User: I'm trying to learn what helps a nanobody hold the helical face of a ferritin-like diiron domain protein. The chemistry looks awkward: oily residues (Ile13, Ile36, Leu44, Leu47) sit among charged ones (Glu17, Arg33, Glu37, Asp68), so a binder must cover grease and answer charge at once. Both chains are numbered sequentially from their first residue, not by an antibody scheme.

Target: MLTSILREETELIKSYEYILKECDYPDVSSFVRHLIESKSRSILKILQKLNELRARGEIGDGVMASYDRP
Starting binder, the first reference: QVQLVETGGGLVQAGGSLRLSCAASGNIYSILKMGWFRQAPGKQRELVAAITIIRRTNYADSVKGRFTISRDNTKGSVYLQMNSLKPEDTAVYYCAANTVYLDPDGFAYWGRGTQVTVSS

Predicted complex (target, then binder):
């Protein structure tokens, strides 16, 4: 499910942010920053795809709302 | 190309509440971070609150516990619930957005601002 992928990508970003906070090596920090930016853009792409599916009637409005809840 | 429009400003008594809204239009699926800034007369513009696409939040110390930022990623909107308002919260409040997740200096898109006035 695309929504479970969103949750997994979100948890990966949180993990990368933790690593970035603890990292003392500039080259590793640069690498982890790149990963964070890449994963955050993947979330945007998945959200866009889910909205396209909703607009086509392939998923219900509740699928989008369940991910966007705090 | 993102445009931001703030609503919800106004005059309120000290101790009161206001909810600010910011609607984004254009390429909303490029927005990774949104936030609220404020500028009081004679002061530098300051960050009030920011929120990322994964709802990681950051607040200025002066508003913690009183203000709550939230966002709707599918609409590209961001909100600021302001409770227990004080006269020192009087400022023009600006909505801001960025297409880079970790840029500490980077809010690339700005709204026109909305006046919030808190009377004693």
């Amino acid at each position: 499910m695309l929504t479970s992928i969103l949750r997994e990508e979100t948890e990966l970003i949180k993990s990368y942010e933790y690593i970035l906070k603890e990292c003392d090596y500039p080259d590793v920090s640069s690498f982890v920053r790149h990963l964070i930016e890449s994963k955050s853009r993947s979330i945007l792409k998945i959200l866009q795809k889910l909205n396209e599916l909703r607009a086509r009637g392939e998923i219900g409005d509740g699928v989008m709302a369940s991910y966007d809840r705090p | 190309q993102v445009q931001l429009v703030e609503t919800g400003g106004g005059l309120v008594q000290a101790g009161g509440s206001l909810r600010l809204s910011c609607a984004a239009s254009g390429n909303i699926y490029s927005i990774l971070k949104m936030g609220w800034f404020r500028q009081a007369p004679g002061k530098q513009r300051e960050l009030v609150a920011a929120i990322t696409i994964i709802r990681r939040t950051n607040y200025a110390d002066s508003v913690k516990g009183r203000f709550t930022i939230s966002r709707d990623n599918t609409k590209g909107s961001v909100y600021l619930q302001m409770n227990s308002l004080k006269p020192e919260d009087t400022a023009v409040y600006y909505c801001a957005a960025n297409t880079v997740y970790l840029d500490p200096d980077g809010f690339a898109y700005w709204g026109r601002g909305t006046q919030v006035t808190v009377s004693s």

Advisor: Bear in mind that the structures and the binding outcomes are all computed, not measured, and may be mistaken.

User: First step: p.Tyr29Lys + p.Arg55His. In the first binding loop, CDR1, Tyr29 lies on the target's Leu47 and Gln48. In CDR2, Arg55 forms a salt bridge with the target's Asp68 and hydrogen-bonds to its backbone. Is the changed version a better binder than the reference?

Advisor: No, it's predicted to be the poorer binder, so the reference stays. The model gives no reliable pose, so new contacts can't be read. Losing the aromatic ring at 29 may be part of it.

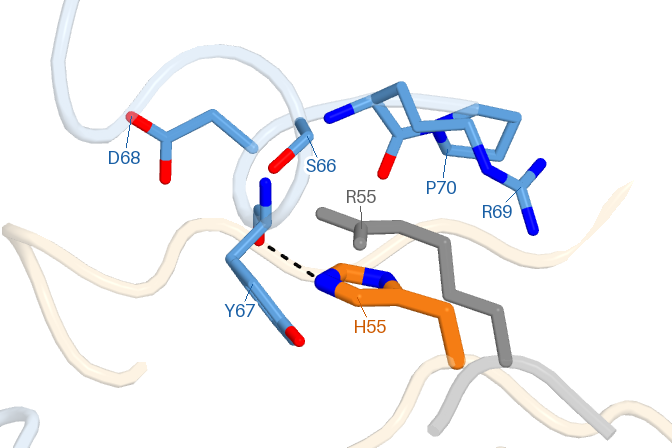
p.Arg55His near the target's Tyr67, Asp68 and Arg69, with the old side chain gray, the new one orange and the target blue. Only one of the repeated predictions is pictured each time, with dashes for its possible hydrogen bonds; a bond that most other predictions lack is treated as absent in the text.

User: Next, p.Leu32Gly + p.Arg55Glu. Leu32, in CDR1, touches the target's Ser40, Arg41 and Leu44; Arg55 has the Asp68 contacts just described. Is the predicted binding weaker than the reference's?

Advisor: Yes, the predicted binding is weaker, and the reference is unchanged. The modelled placement is too uncertain to list contacts. A likely factor is that Glu55 would put negative charge near the target's negative Asp68.

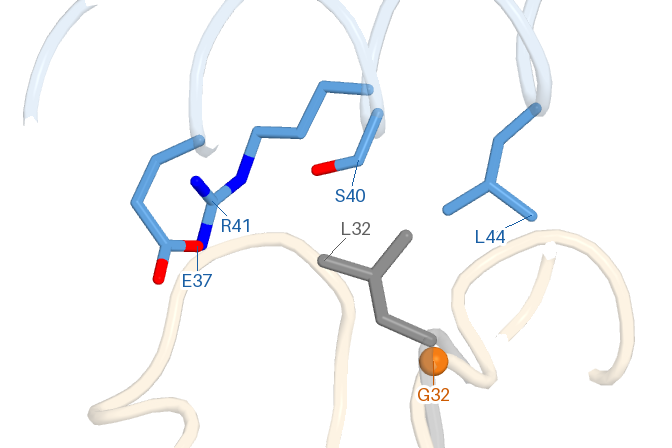
p.Leu32Gly, laid onto the earlier design's pose, near the target's Ser40, Arg41 and Leu44.

User: Now CDR3: p.Tyr101Phe + p.Leu102Thr. Tyr101 reaches the target's Ile13, Glu17, Ile36 and Ser40, with a hydrogen bond to Glu17 and a backbone one to Glu37. Leu102 covers Arg33 and Ile36, and its backbone also bonds to Glu37. Would this pair disrupt binding to the target?

Advisor: Yes, the prediction is a severe loss of binding, and the reference stands. No dependable pose comes with it. Thr102 is smaller and more polar than leucine, which probably suits the oily Ile36 less well, though the two changes can't be separated.

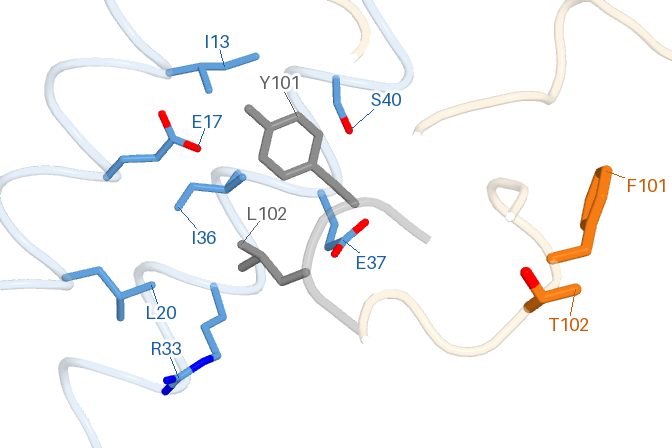
p.Tyr101Phe and p.Leu102Thr, laid onto the earlier design's pose, near the target's Ile13, Glu17, Ile36 and Glu37.

User: What about p.Ile54Gly + p.Leu102Thr? Ile54, in CDR2, rests on the target's Thr10 and Ile13, while Leu102 has the contacts you've just heard. Is this the better binder?

Advisor: No, it's much the poorer binder by prediction, and it isn't carried forward. Its contacts can't be trusted either. Glycine has no side chain to cover Ile13, a plausible contributor alongside the change at 102.

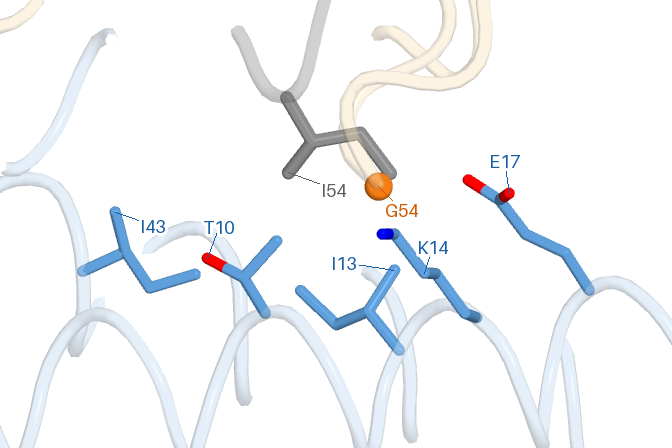
p.Ile54Gly near the target's Thr10, Ile13 and Glu17.

User: Two neighbours in CDR2 next: p.Arg55Gly + p.Arg56Thr. Arg55 holds the target's Asp68, and Arg56 forms a salt bridge with its Glu17. Is the variant predicted to bind less well than the reference?

Advisor: No, comparable binding is predicted, so the reference is kept. Gly55 makes no steady contact, but Thr56 touches Glu17 and hydrogen-bonds to it. Ile53 gains Ser40, while Tyr101 loses Glu17 and its backbone bond to Glu37. Thr56's new contacts may offset some of what is lost.

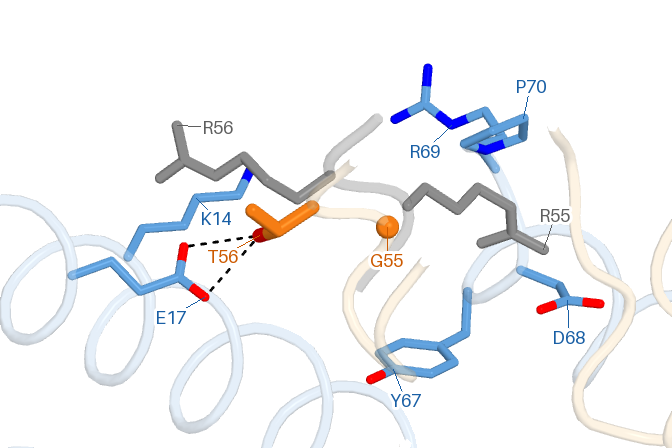
p.Arg55Gly and p.Arg56Thr near the target's Glu17 and Asp68.

User: Back to CDR1, with p.Tyr29Leu + p.Ser30Met. Tyr29 covers the target's Leu47 and Gln48; Ser30 only grazes Leu44. Does that disrupt binding?

Advisor: Yes, binding is predicted to weaken, and the reference remains. The modelled pose is too unsure to interpret. Leucine is oily but has no aromatic ring, so grease alone may not replace Tyr29.

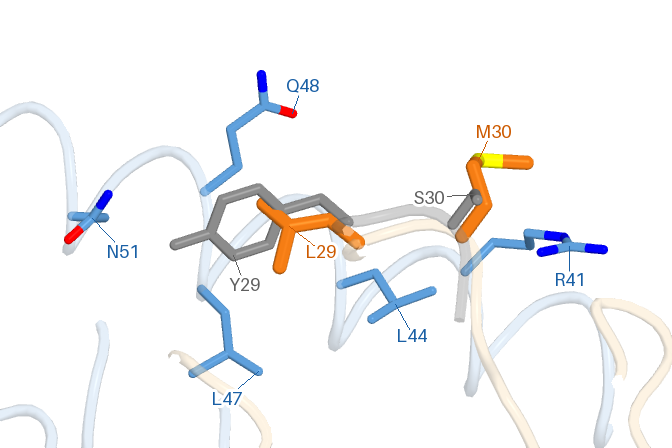
p.Tyr29Leu and p.Ser30Met near the target's Leu44, Leu47 and Gln48.

User: My supervisor wants p.Tyr29Arg + p.Arg56Lys checked. Tyr29 sits on Leu47 and Gln48 of the target, and Arg56 pairs with its Glu17. Is this version better than the reference?

Advisor: No, it's predicted to be a far poorer binder, and the reference holds. There's no firm pose to describe. Lys56 keeps the positive charge, so the lost ring at 29 is the likelier problem, but that is only an inference.

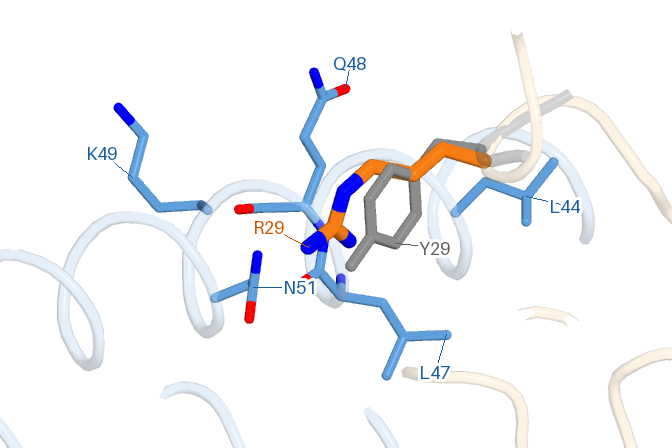
p.Tyr29Arg, laid onto the earlier design's pose, near the target's Leu44, Leu47 and Gln48.

User: The same two positions again, as p.Tyr29Asp + p.Arg56Asn. The reference still has Tyr29 on Leu47 and Gln48, and Arg56 paired with Glu17. Does the prediction point to weaker binding?

Advisor: Yes, much weaker binding is predicted, and the reference doesn't change. Again the contacts are unresolved. Asp29 is small and charged where the ring met Leu47, and Asn56 gives up the charge facing Glu17; either could contribute.

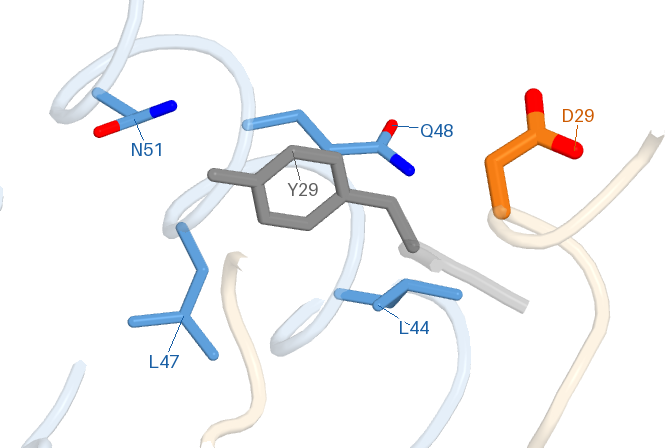
p.Tyr29Asp near the target's Leu44, Leu47 and Gln48.

User: Take p.Ile53Phe + p.Leu102Ile. Ile53, in CDR2, lies against the target's Leu44 and Leu47. Leu102 covers Arg33 and Ile36, with its backbone bonded to Glu37. Would the pair disrupt binding?

Advisor: Yes, a large loss is predicted, and the reference stays in place. The model can't settle on a pose. Both new residues are oily, so polarity isn't the issue; Phe53 may simply be too bulky.

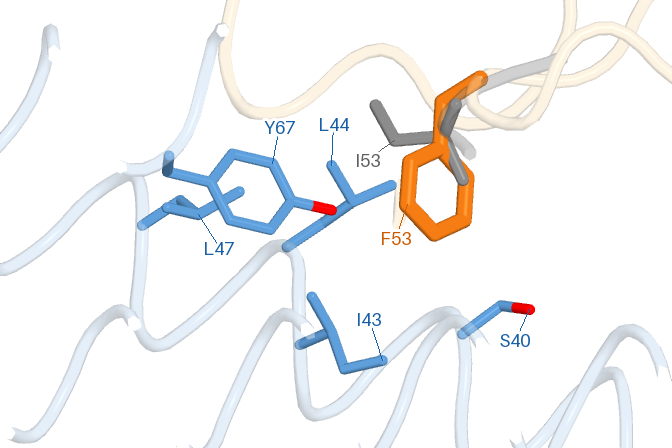
p.Ile53Phe near the target's Ser40, Leu44 and Leu47.

User: Then p.Leu32His + p.Tyr101Arg. Leu32 meets the target's Ser40, Arg41 and Leu44; Tyr101 spans Ile13, Glu17, Ile36 and Ser40, and hydrogen-bonds to Glu17 and, by its backbone, Glu37. Better than the reference?

Advisor: No, it's the poorer binder in the prediction, so nothing is carried forward. Its new contacts are unclear. Arg101 could favour Glu17 by charge, but it would also bring that charge close to oily Ile13 and Ile36.

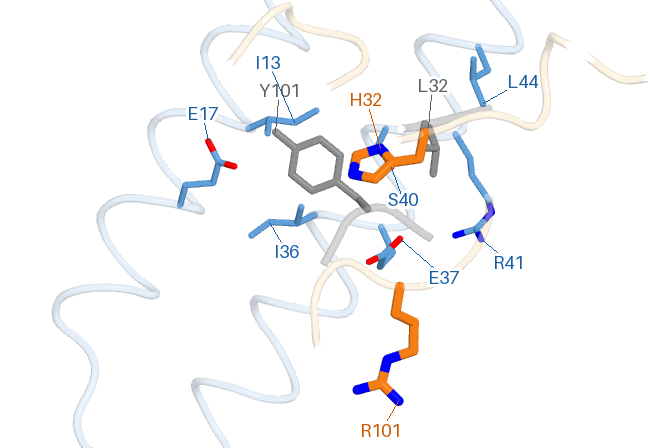
p.Leu32His and p.Tyr101Arg, laid onto the earlier design's pose, near the target's Glu17, Ile36 and Arg41.

User: A gentler-looking pair: p.Ile31Met + p.Leu102Val. Ile31, in CDR1, just brushes the target's Leu44, and Leu102 has its usual hold on Arg33, Ile36 and Glu37. Is this one predicted to bind less well?

Advisor: Yes, the predicted binding is weaker, and the reference is retained. No pose is secure enough to compare. Valine is shorter than leucine and may cover Ile36 less fully, though Met31 can't be cleared.

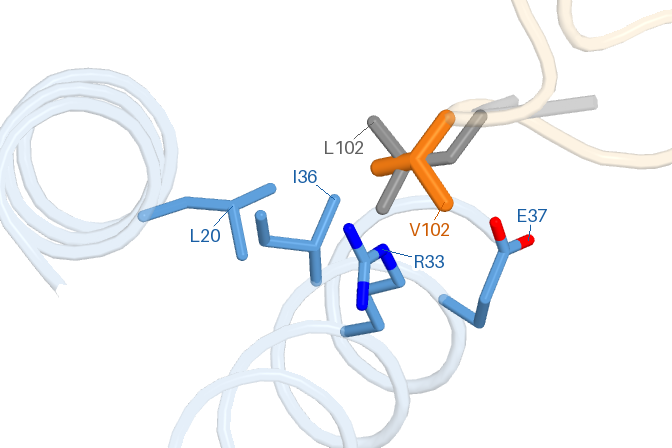
p.Leu102Val near the target's Arg33, Ile36 and Glu37.

User: Now p.Arg56Thr + p.Tyr101Ser. Arg56 has its salt bridge with the target's Glu17. Tyr101 has its broad contact with Ile13, Glu17, Ile36 and Ser40, plus the bonds to Glu17 and Glu37. Does this disrupt binding?

Advisor: No, it's predicted to enhance binding, and this version becomes the reference. Thr56 touches Glu17 and hydrogen-bonds to it, while Ser101 only skims Glu37 and Arg41. Asn73 and Val100 gain backbone bonds to Asp68 and Arg41. Ile53 gains Ser40 but loses Leu47, and Leu32 loses Leu44. The contacts don't plainly explain the gain, since Tyr101 gave up so much.

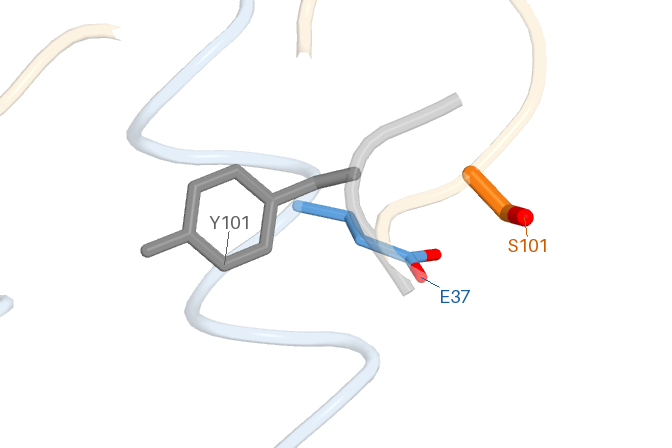
p.Tyr101Ser near the target's Glu37, with the old binder laid onto the new pose.

User: From that new reference, p.Ile53Val + p.Ala108Ser. Ile53 now touches the target's Ser40 and Leu44; Ala108, in CDR3, has no steady contact. Is the result a better binder?

Advisor: Yes, it's the better binder by prediction, and it takes over as the reference. Val53 meets Ile43 and Leu44, Leu32 gains Glu37, and Asn73 gains Leu47. Ser108 still touches nothing steadily. The smaller Val53 may fit better, but the pair was not split.

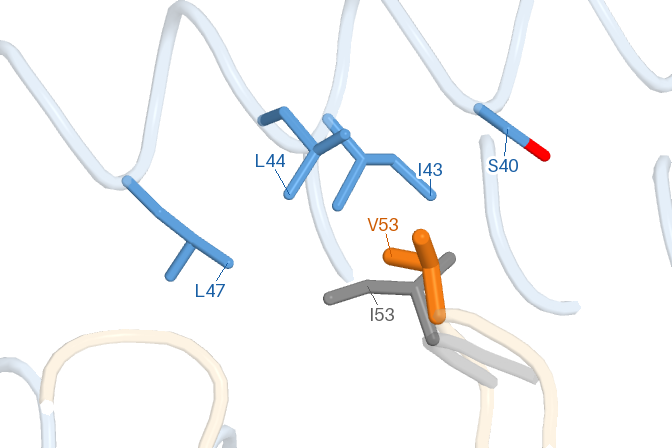
p.Ile53Val near the target's Ser40, Ile43 and Leu44.

User: Next, p.Thr56His + p.Ser101Lys. Thr56 contacts the target's Glu17 with a hydrogen bond, and Ser101 grazes Glu37. Is weaker binding than the reference's predicted here?

Advisor: Yes, weaker binding is predicted, so the reference stays. His56 keeps both the touch and the hydrogen bond to Glu17, and Lys101 still only grazes Glu37. The contacts don't account for the drop.

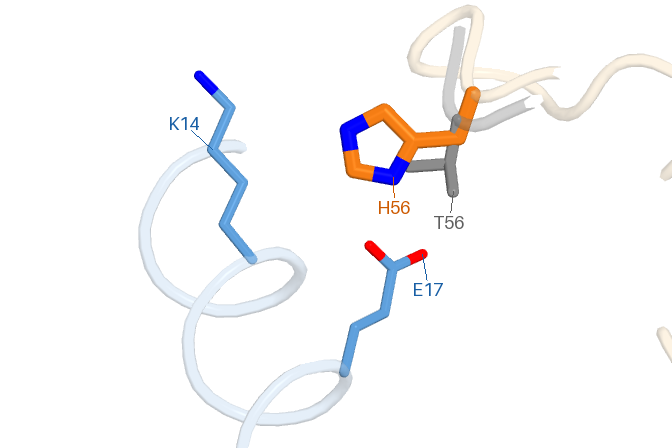
p.Thr56His near the target's Lys14 and Glu17.

User: Staying in CDR3, p.Ser101Ile + p.Asp103Glu. Ser101 grazes the target's Glu37. Asp103 forms a salt bridge with Arg33 but has the like-charged Glu37 nearby. Would this disrupt binding?

Advisor: No, binding looks undisturbed in the prediction, roughly level with the reference, which is kept. Ile101 lies on Glu37, Glu103 keeps the Arg33 salt bridge and touches that residue more closely, and Asn73 gains Leu44. Against that, Val100 loses its backbone bond to Arg41, and Leu102 loses Ile36 and its backbone bond to Glu37. Gains and losses may roughly cancel.

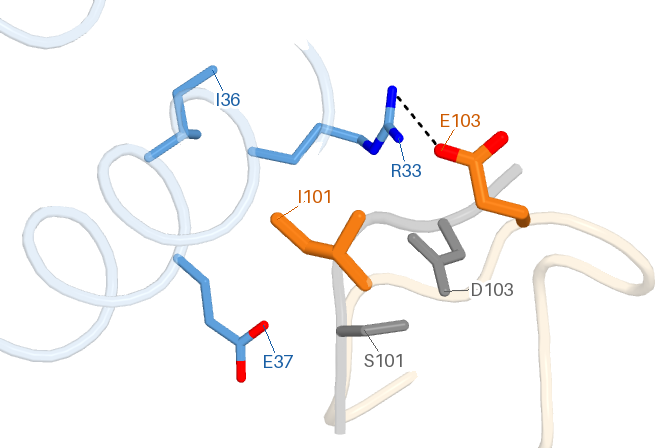
p.Ser101Ile and p.Asp103Glu near the target's Arg33, Ile36 and Glu37.

User: And p.Tyr29Leu + p.Asp103Glu? In this reference Tyr29 covers the target's Leu44, Leu47 and Gln48 and hydrogen-bonds to Asn51, while Asp103 pairs with Arg33. Is it a better binder?

Advisor: No, it's predicted to be poorer, and the reference stands. Leu29 keeps Leu44 and Gln48 but loses Leu47 and the Asn51 hydrogen bond. Glu103 still pairs with Arg33, Asn73 gains Leu44, and Val100 loses its backbone bond to Arg41. Leucine can't form the side-chain hydrogen bond, which probably matters.

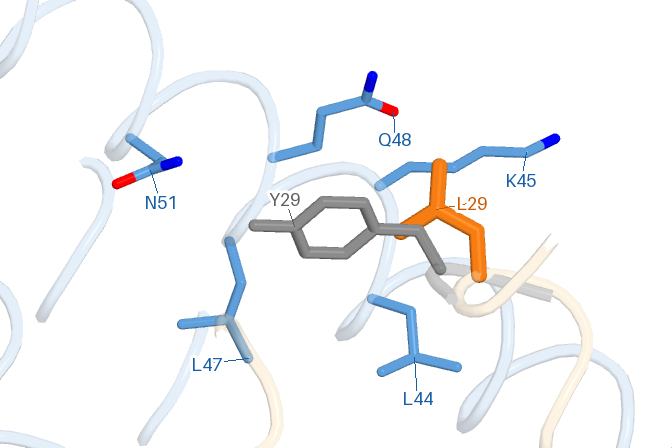
p.Tyr29Leu near the target's Leu44, Leu47, Gln48 and Asn51.

User: Which design comes out best overall?

Advisor: The one carrying p.Ile53Val + p.Arg56Thr + p.Tyr101Ser + p.Ala108Ser, with predicted binding far stronger than the starting binder's.

Best design: QVQLVETGGGLVQAGGSLRLSCAASGNIYSILKMGWFRQAPGKQRELVAAITVIRTTNYADSVKGRFTISRDNTKGSVYLQMNSLKPEDTAVYYCAANTVSLDPDGFSYWGRGTQVTVSS

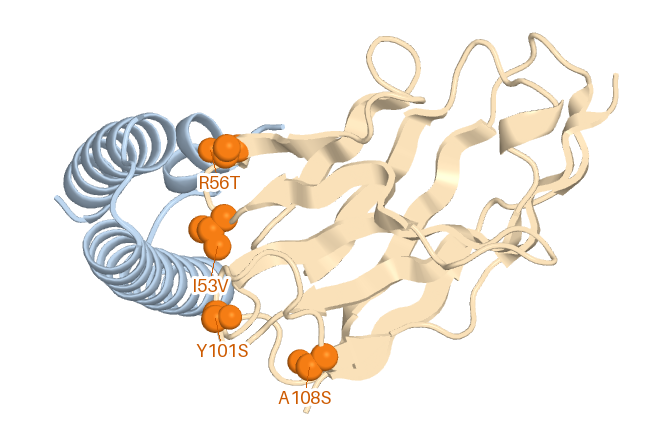
The whole complex, target pale blue and binder pale orange, with the side chains that differ from the start as orange spheres.

User: So what does this target want from a binder?

Advisor: The predictions favor these habits, with the caution that every step changed two residues.

Keep tyrosine at 29, over the target's Leu44, Leu47 and Gln48. Lysine, arginine, aspartate and leucine all came with weaker predicted binding, whatever their partner.

Keep leucine at 102, against Ile36 and Glu37; threonine, isoleucine and valine all sat in pairs predicted to be poorer. Oily residues at 32 and 54 also look worth keeping, on thinner evidence. At 53, choose a compact oily residue: valine appears in a predicted gain, phenylalanine in a large predicted loss.

Facing Glu17, threonine at 56 is favored. It appears in a level pair and a better one, while lysine, asparagine and histidine appear only in pairs predicted to be poorer. Position 101 doesn't seem to need a large side chain: serine is in the best design, and isoleucine came out level in its pair. Arginine and lysine there both came with predicted losses.

Keep an acid at 103 for Arg33; glutamate preserves that salt bridge. Arginine at 55 answers Asp68, yet glycine was tolerated alongside Thr56, so it may not be essential. Avoid an acid there.